Engineer: The target is large ribosomal subunit protein uL23, from Bacteria candidate phyla: MSQVVLIPHISEKAIALADTGTYVFQVPTSSNKIEIAKTVEQTFKVKVVKVTTMITKGKQVSRRYGKHAGSRKEVKKALVTLKKGDSIKLFEEGAK

The starting nanobody, numbered sequentially along its chain, is: QVQLQESGGGLVQAGESLRLSCAASGGISSLQIMGWFRQAPGKEREFVASIIPSNDQTYAMDFVKGRFTISRDNSKNTLYLQMNSLKPEDTAVYYCAAATNYYNLRGREYYNYWGQGTQVTVSS

Backbone model:
Amino acid sequence: MSQVVLIPHISEKAIALADTGTYVFQVPTSSNKIEIAKTVEQTFKVKVVKVTTMITKGKQVSRRYGKHAGSRKEVKKALVTLKKGDSIKLFEEGAK
Amino acid sequence: QVQLQESGGGLVQAGESLRLSCAASGGISSLQIMGWFRQAPGKEREFVASIIPSNDQTYAMDFVKGRFTISRDNSKNTLYLQMNSLKPEDTAVYYCAAATNYYNLRGREYYNYWGQGTQVTVSS
Repeated sequence: MSQVVLIPHISEKAIALADTGTYVFQVPTSSNKIEIAKTVEQTFKVKVVKVTTMITKGKQVSRRYGKHAGSRKEVKKALVTLKKGDSIKLFEEGAK
Repeated sequence: QVQLQESGGGLVQAGESLRLSCAASGGISSLQIMGWFRQAPGKEREFVASIIPSNDQTYAMDFVKGRFTISRDNSKNTLYLQMNSLKPEDTAVYYCAAATNYYNLRGREYYNYWGQGTQVTVSS
């Protein structure tokens, strides 16, 4: 079973996207759309119709010497759109 | 097995602050979500706030927004709940909880591990 580490991304924009059926996860930079889609489907028992990925590079720390500029770790995000009627209830109160 | 132990509860007057702590031990590398719940007498246990250890992002209920802050100490495997501007309706047993999955951030049935609880009493 192919598994990609999925970390929910929490922000007002991500919460709003969830209402439209699109969910934001942080994923390993080495992961691809096929692996991400499969992992989401297996983990949440849903059907994925689209995955969009993006890489956000860390802000580069500029120093006067330039040659030793530090940078923040890259973060890959996946926007995962589900089949109409499927949902991931990350932010909803569960019963019990 | 993961073990969770709360501390820091007590009796305070309305408007005062408390900080709850939760020490986590055992197989803590498997934890994906940590959170706080509370249970007032005669009510169901309710979600307060959660944090994702891997990225420190947090989610909190509106009724505590601006008053309670969830945080972690990365080096000590300790979860905190800073509770400011306490009100009598905040009186409850507060529970530390943790989950090994990402299915839901606020549903108590998705949390695998629970502490024993610590009493917080807010007098008017």

Analyst: All structures and binding effects here are predicted by computation, not measured.

Engineer: The first candidate is Tyr59Pro+Leu105Asp, in the binder's CDR2 and CDR3. What happens?

Analyst: The starting design has no reliable pose, so neither original residue has known contacts. The pair is predicted to be deleterious, and placement stays uncertain. Proline restricts the backbone and aspartate replaces a hydrophobic group with a charge, but neither can be singled out.

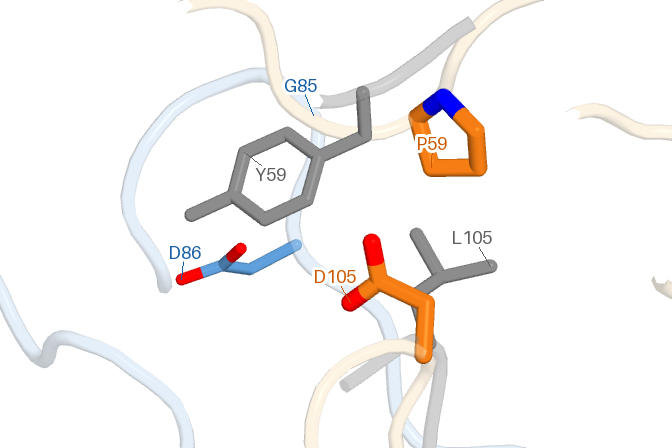
Tyr59Pro+Leu105Asp near target Gly85 and Asp86, with the old binder laid onto the new pose; old side chains are gray, new ones orange and target residues blue. Throughout, dashed lines are the polar contacts of just the one model drawn; the text follows the consensus of the predictions, so the two can differ.

Engineer: What about Ile52Phe, in CDR2?

Analyst: Ile52's contacts are likewise unknown. The candidate ranks lower than the start, and without a dependable pose, the cost of the larger ring goes unexplained.

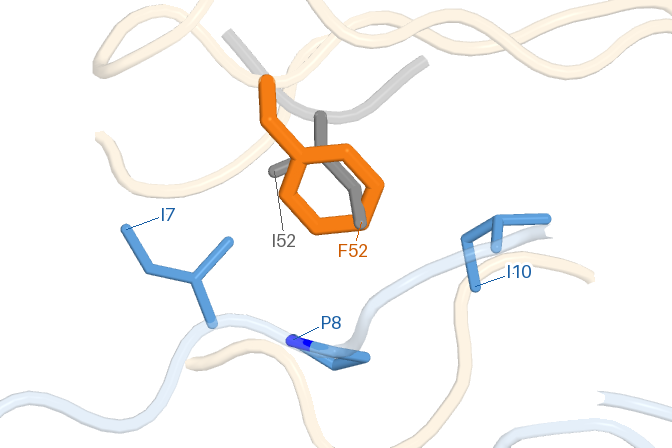
Ile52Phe with target Ile7, Pro8 and Ile10.

Engineer: And Thr58Ile, in the same loop?

Analyst: Thr58 has no established partners either. Exchanging its hydroxyl for more hydrocarbon is predicted to be deleterious. The binder still cannot be placed, so contacts offer no reason.

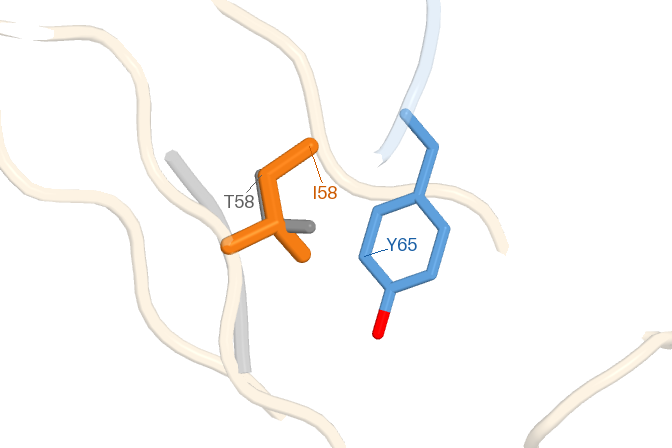
Thr58Ile near target Tyr65, with the old binder laid onto the new pose.

Engineer: How does Tyr103Arg fare, in CDR3?

Analyst: What Tyr103 touches in the start is uncertain. The mutation is predicted to be beneficial and gives us a new working design, with a defined pose. Arg103 rests against the target's helical Thr43 and hydrogen-bonds to its backbone. Arginine's long reach and hydrogen-bond donors plausibly help anchor the loop.

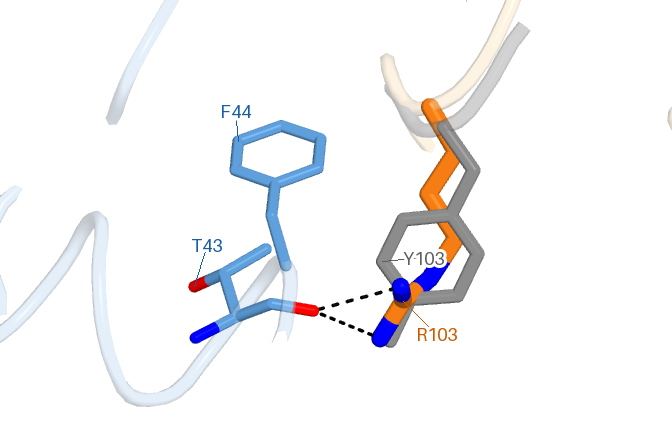
Tyr103Arg with target Thr43 and Phe44.

Engineer: On that working design, what does Tyr59Val do?

Analyst: The binder's Tyr59 lies against target Ile10, Ile15 and Phe91, and hydrogen-bonds to the Phe91 backbone. With valine the design ranks far lower and loses its reliable pose. Valine is probably too short to cover this hydrophobic patch, and it has no hydroxyl.

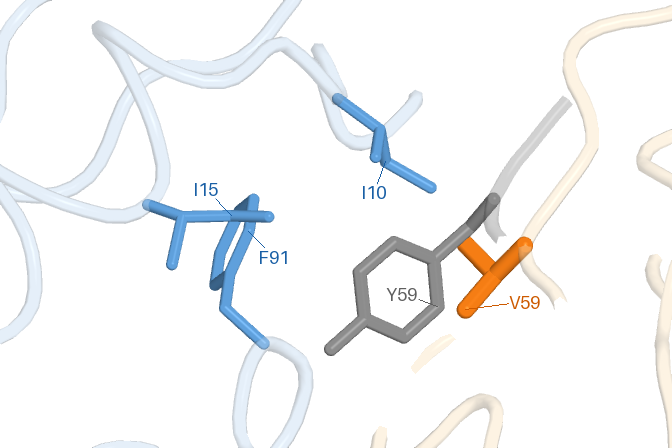
Tyr59Val with target Ile10, Ile15 and Phe91.

Engineer: Next is Arg103Phe+Gly107Phe, both in CDR3.

Analyst: Arg103 has its backbone bond and packing at target Thr43, while Gly107 only grazes target Glu92 and Gly94. The combination is predicted to be strongly deleterious, leaving no clear pose. Phenylalanine cannot supply arginine's hydrogen bond, and a ring replacing glycine may crowd the loop; either could be responsible.

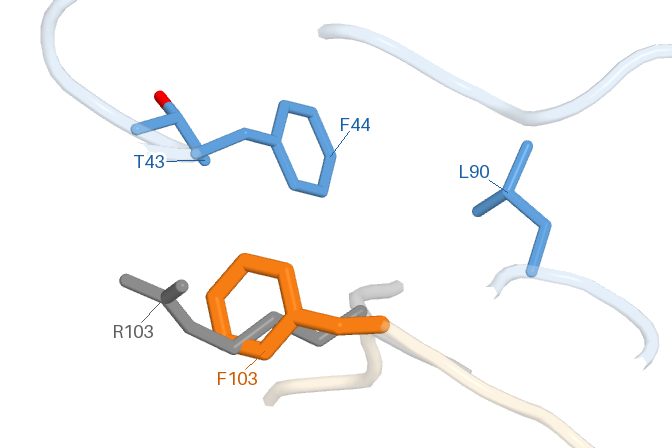
Arg103Phe near target Thr43, Phe44 and Leu90, with the variant laid onto the earlier design's pose.

Engineer: What happens with Tyr102Trp?

Analyst: Tyr102, in CDR3, sits against the target's loop residues Ile7 and Pro8. Tryptophan ranks lower, and the pose becomes uncertain. Its larger ring may suit this surface less well, though no dependable contacts show how.

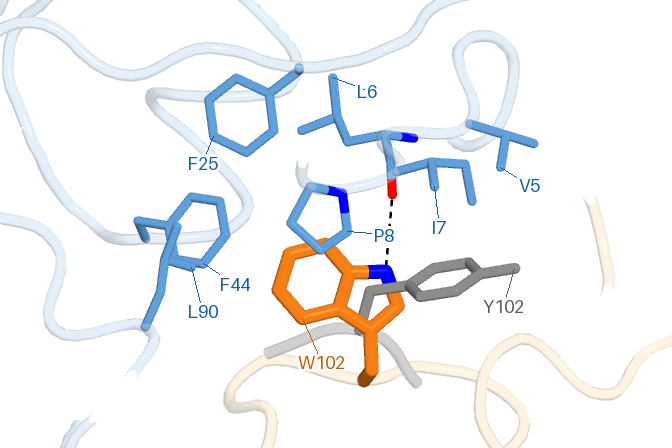
Tyr102Trp among target residues including Leu6, Ile7 and Pro8.

Engineer: And with a second mutation, as Tyr102Trp+Leu105Met?

Analyst: Alongside Tyr102 on Ile7 and Pro8, the binder's Leu105 nestles against target Ile10 and Phe91 and shares a backbone hydrogen bond with target Leu90. This pair is predicted to be deleterious, with no settled pose. Tryptophan already ranks lower alone, so we learn only that methionine does not rescue it.

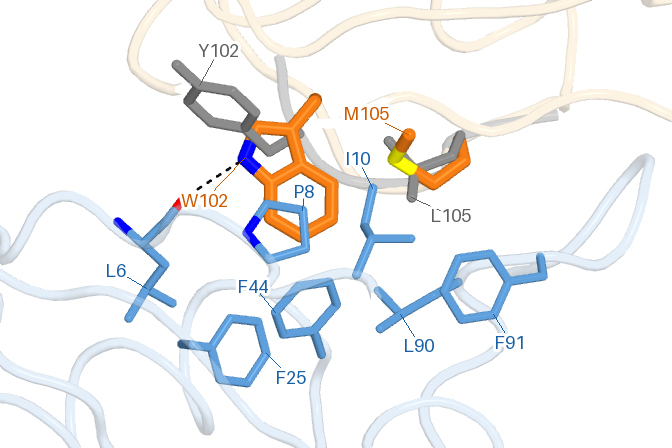
Tyr102Trp+Leu105Met with target residues including Pro8, Ile10, Leu90 and Phe91.

Engineer: How about Tyr102Phe+Leu105Tyr?

Analyst: These replace the same two residues, which cover target Ile7, Pro8, Ile10 and Phe91. The candidate ranks much lower and cannot be placed reliably. A bulky tyrosine at 105 might disturb the backbone pairing with target Leu90, but the missing hydroxyl at 102 could also matter.

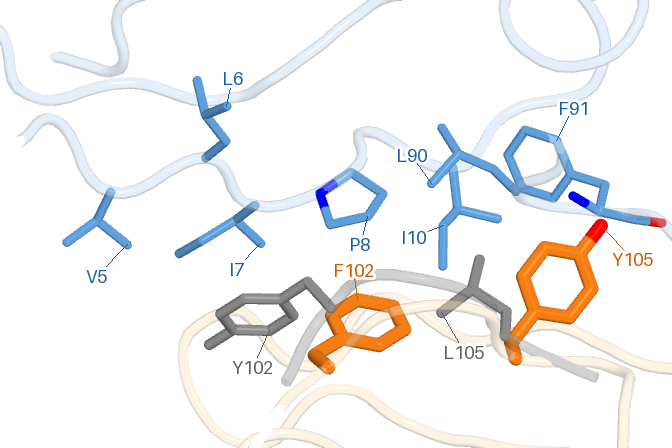
Tyr102Phe+Leu105Tyr near target residues including Ile7, Pro8, Ile10 and Phe91, with the variant laid onto the earlier design's pose.

Engineer: What do the predictions say about Ser54Val+Glu109Lys?

Analyst: Ser54 in CDR2 just brushes target Ile7, and Glu109 in CDR3 lies against target Gly94. The pair ranks higher, and both mutations join the working design. Val54 still only brushes Ile7, while Lys109 contacts target Ala95. The binder's Arg103 gains packing with target Phe44, and its Gln57 loses packing with target His9. Lysine may be more comfortable near the target's acidic Glu92 and Glu93, but neither mutation is tested alone.

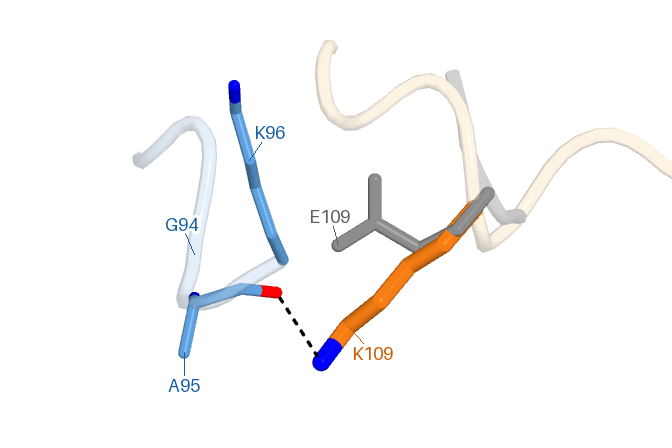
Glu109Lys with target Gly94, Ala95 and Lys96.

Engineer: And Gln32Lys, over in CDR1?

Analyst: Gln32 makes no lasting contact with the target. The mutation is predicted to be beneficial and is carried forward. Lys32 makes no lasting contact either, so direct interactions do not explain the gain.

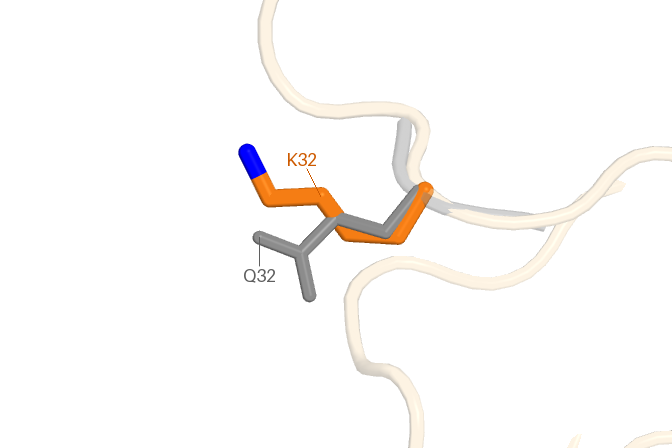
Gln32Lys, with no target residue close enough to be drawn.

Engineer: Back in CDR2, what does Asn55Tyr do?

Analyst: Asn55 hydrogen-bonds to Gln26 on a target strand. Tyrosine ranks far below the working design, and no reliable pose remains. A long aromatic side chain probably cannot reproduce the short amide's bond.

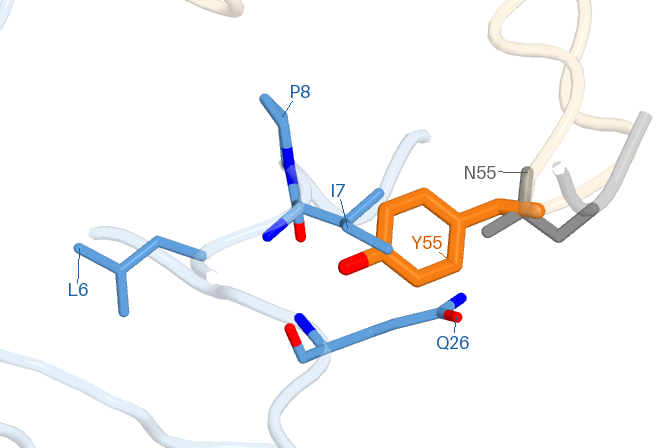
Asn55Tyr near target Leu6, Ile7, Pro8 and Gln26, with the variant laid onto the earlier design's pose.

Engineer: Then Gln57Tyr+Arg103Leu, one mutation in CDR2 and one in CDR3?

Analyst: In the working design, Gln57 hydrogen-bonds to the backbone of target Pro8 and Ile10, as well as to His9 and Gln26, and rests against His9 and Ile10. Arg103 bonds to the target's Thr43 backbone and lies along Thr43 and Phe44. Replacing both is predicted to be strongly deleterious, and the pose is lost. Polar anchors likely disappear from both loops, though their shares cannot be separated.

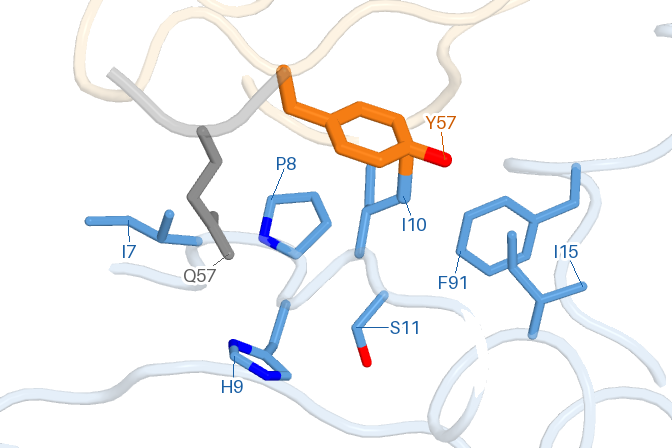
Gln57Tyr among target residues including Pro8, His9 and Ile10.

Engineer: What about Asn55Ile?

Analyst: This again replaces the partner of target Gln26, now with a residue of similar size. It ranks much lower, with no trustworthy placement. Since both tyrosine and the compact isoleucine fare poorly, losing the amide seems a better explanation than bulk alone.

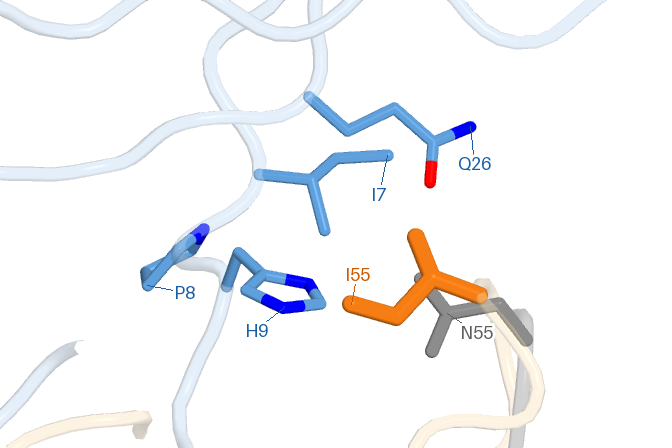
Asn55Ile with target Ile7, Pro8, His9 and Gln26.

Engineer: How does Tyr102Trp+Arg103Tyr compare?

Analyst: Tyr102 covers target Ile7 and Pro8, and Arg103 holds target Thr43 and Phe44. The predicted effect is strongly deleterious, although the pose stays defined. Trp102 keeps the packing, extends it to target Leu6 and bonds to that residue's backbone. The binder's Ile52 shifts from target Ile7 to Pro8, and Val54 settles against Ile7. The restored Tyr103 touches Thr43 and Phe44 but lacks the backbone bond. That loss may outweigh the added contacts, though tryptophan also ranked lower by itself earlier.

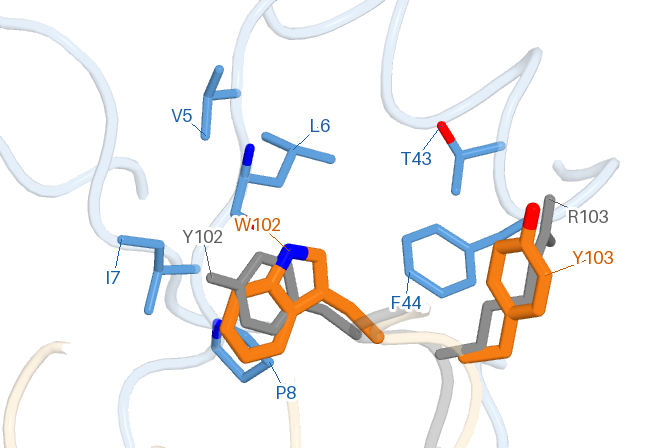
Tyr102Trp+Arg103Tyr with target residues including Leu6, Ile7, Pro8, Thr43 and Phe44.

Engineer: And Asn55Trp+Gln57Ile?

Analyst: Both original amides bond to target Gln26, and Gln57 also bonds along the target's Pro8 to Ile10 stretch. The candidate ranks far lower and has no dependable pose. These hydrophobic replacements probably leave the target's polar groups without suitable partners.

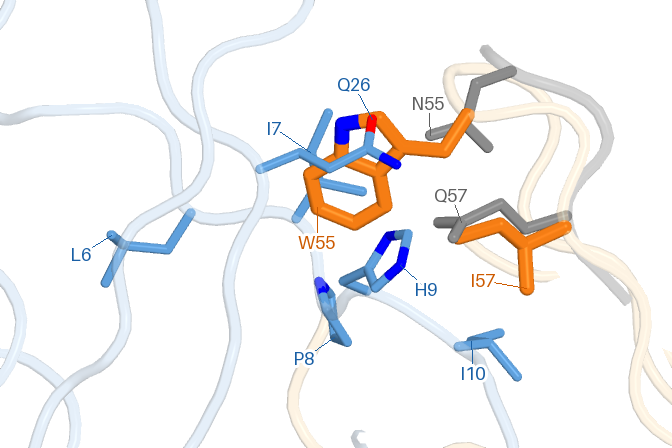
Asn55Trp+Gln57Ile near target residues including Pro8, His9, Ile10 and Gln26, with the variant laid onto the earlier design's pose.

Engineer: What comes of Gln57Thr+Arg108Trp?

Analyst: Gln57 carries that hydrogen-bond network, whereas Arg108 in CDR3 has no persistent target contact. Together the mutations are predicted to be strongly deleterious. Thr57 keeps only packing with target Ile10, and Trp108 finds no steady partner. The binder's Asn55 switches its bond from target Gln26 to the Pro8 backbone, Ile52 moves from target Ile7 to Pro8, Val54 leans on Ile7, and Arg103 loses packing with target Thr43. Threonine is polar but probably too short for the network; a cost from tryptophan cannot be excluded.

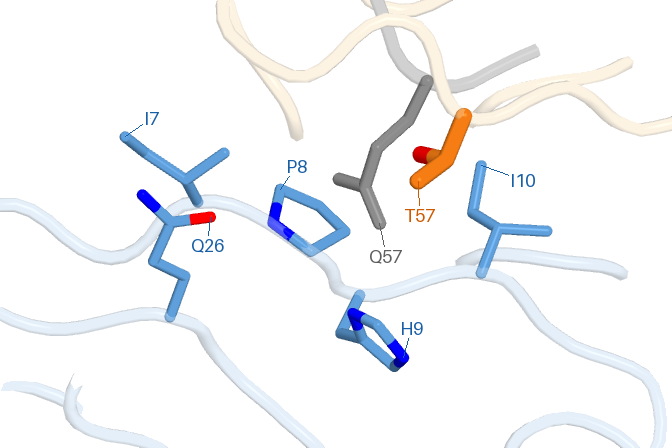
Gln57Thr with target Ile7, Pro8, His9, Ile10 and Gln26.

Engineer: What does Gly107Arg do?

Analyst: The binder's Gly107 lightly touches target Glu92 and Glu93. Despite those nearby negative charges, arginine ranks much lower and the pose becomes unreliable. The loop may need glycine's small size or backbone freedom, which would also fit the earlier candidate containing Gly107Phe.

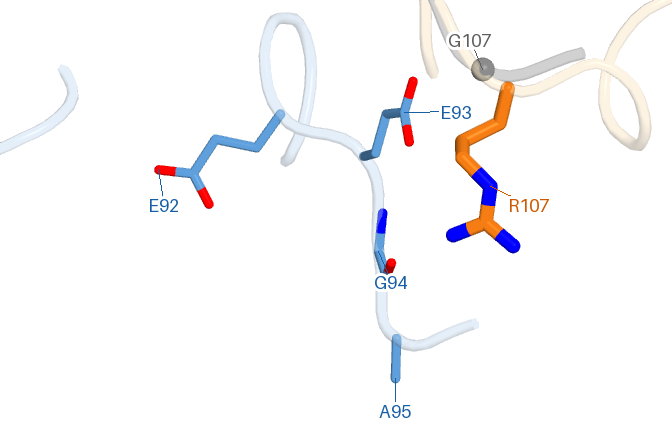
Gly107Arg with target Glu92, Glu93, Gly94 and Ala95.

Engineer: And Gln57Tyr on its own?

Analyst: It replaces the amide bonded to target Pro8, His9, Ile10 and Gln26, with Arg103 left intact. It is predicted to be strongly deleterious and yields no clear pose, so this mutation alone is enough for a large drop. Tyrosine presumably cannot match glutamine's arrangement of donor and acceptor.

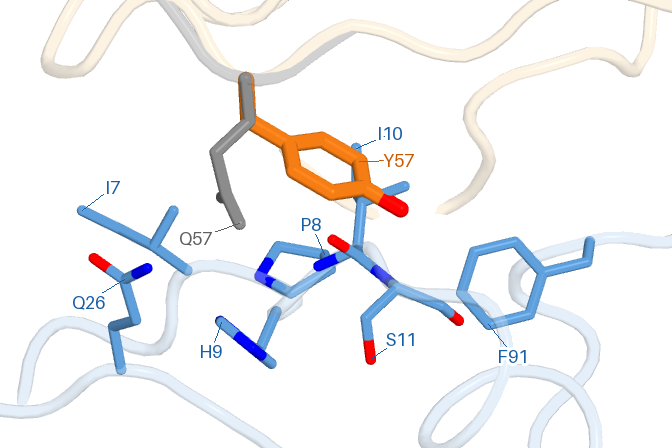
Gln57Tyr near target residues including Pro8, His9, Ile10 and Gln26, with the variant laid onto the earlier design's pose.

Engineer: Which design comes out best overall?

Analyst: The one carrying Gln32Lys+Ser54Val+Tyr103Arg+Glu109Lys. It ranks far above the start and has a confidently predicted interface.

Its sequence is: QVQLQESGGGLVQAGESLRLSCAASGGISSLKIMGWFRQAPGKEREFVASIIPVNDQTYAMDFVKGRFTISRDNSKNTLYLQMNSLKPEDTAVYYCAAATNYRNLRGRKYYNYWGQGTQVTVSS

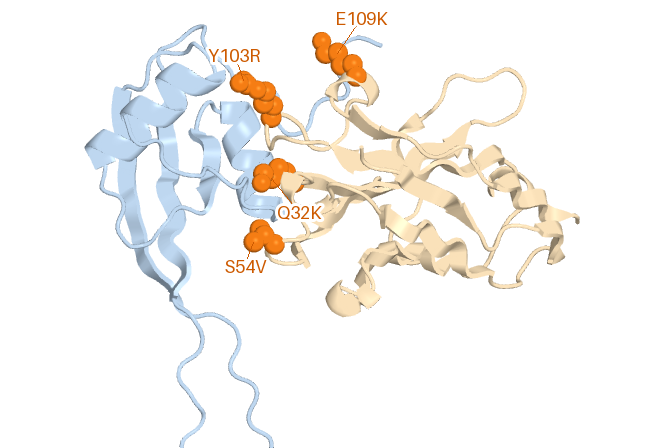
The final complex, with the target pale blue, the binder pale orange and side chains that differ from the start as orange spheres.

Engineer: So what does this target want from a binder?

Analyst: The predictions favor hydrophobic packing bordered by well-placed hydrogen bonds. The binder's Ile52, Tyr59, Tyr102 and Leu105 cover target Ile7, Pro8, Ile10, Ile15 and Phe91, with aliphatic side chains at 52 and 105 and tyrosines at 59 and 102. In CDR2, the favored polar groups are amides: asparagine at 55 for target Gln26, and the longer glutamine at 57 for Gln26 and the Pro8 to Ile10 loop.

In CDR3, they favor arginine at 103 to reach the target's Thr43 backbone. The binder's Asn104 bonds to the backbone of target Lys89 and Glu92, Leu105 pairs with target Leu90, and Arg106 lies along target Phe91 to Glu93, forming a salt bridge with Glu93. Positions 104 and 106 are never varied, so their preferences are untested. Lys32 and the Val54 and Lys109 pair are also favored, for less certain reasons.

The predictions argue against shrinking Tyr59, enlarging Tyr102, giving Gly107 a large side chain, or trading the hydrogen-bonding residues at 55, 57 and 103 for aromatic or hydrophobic ones.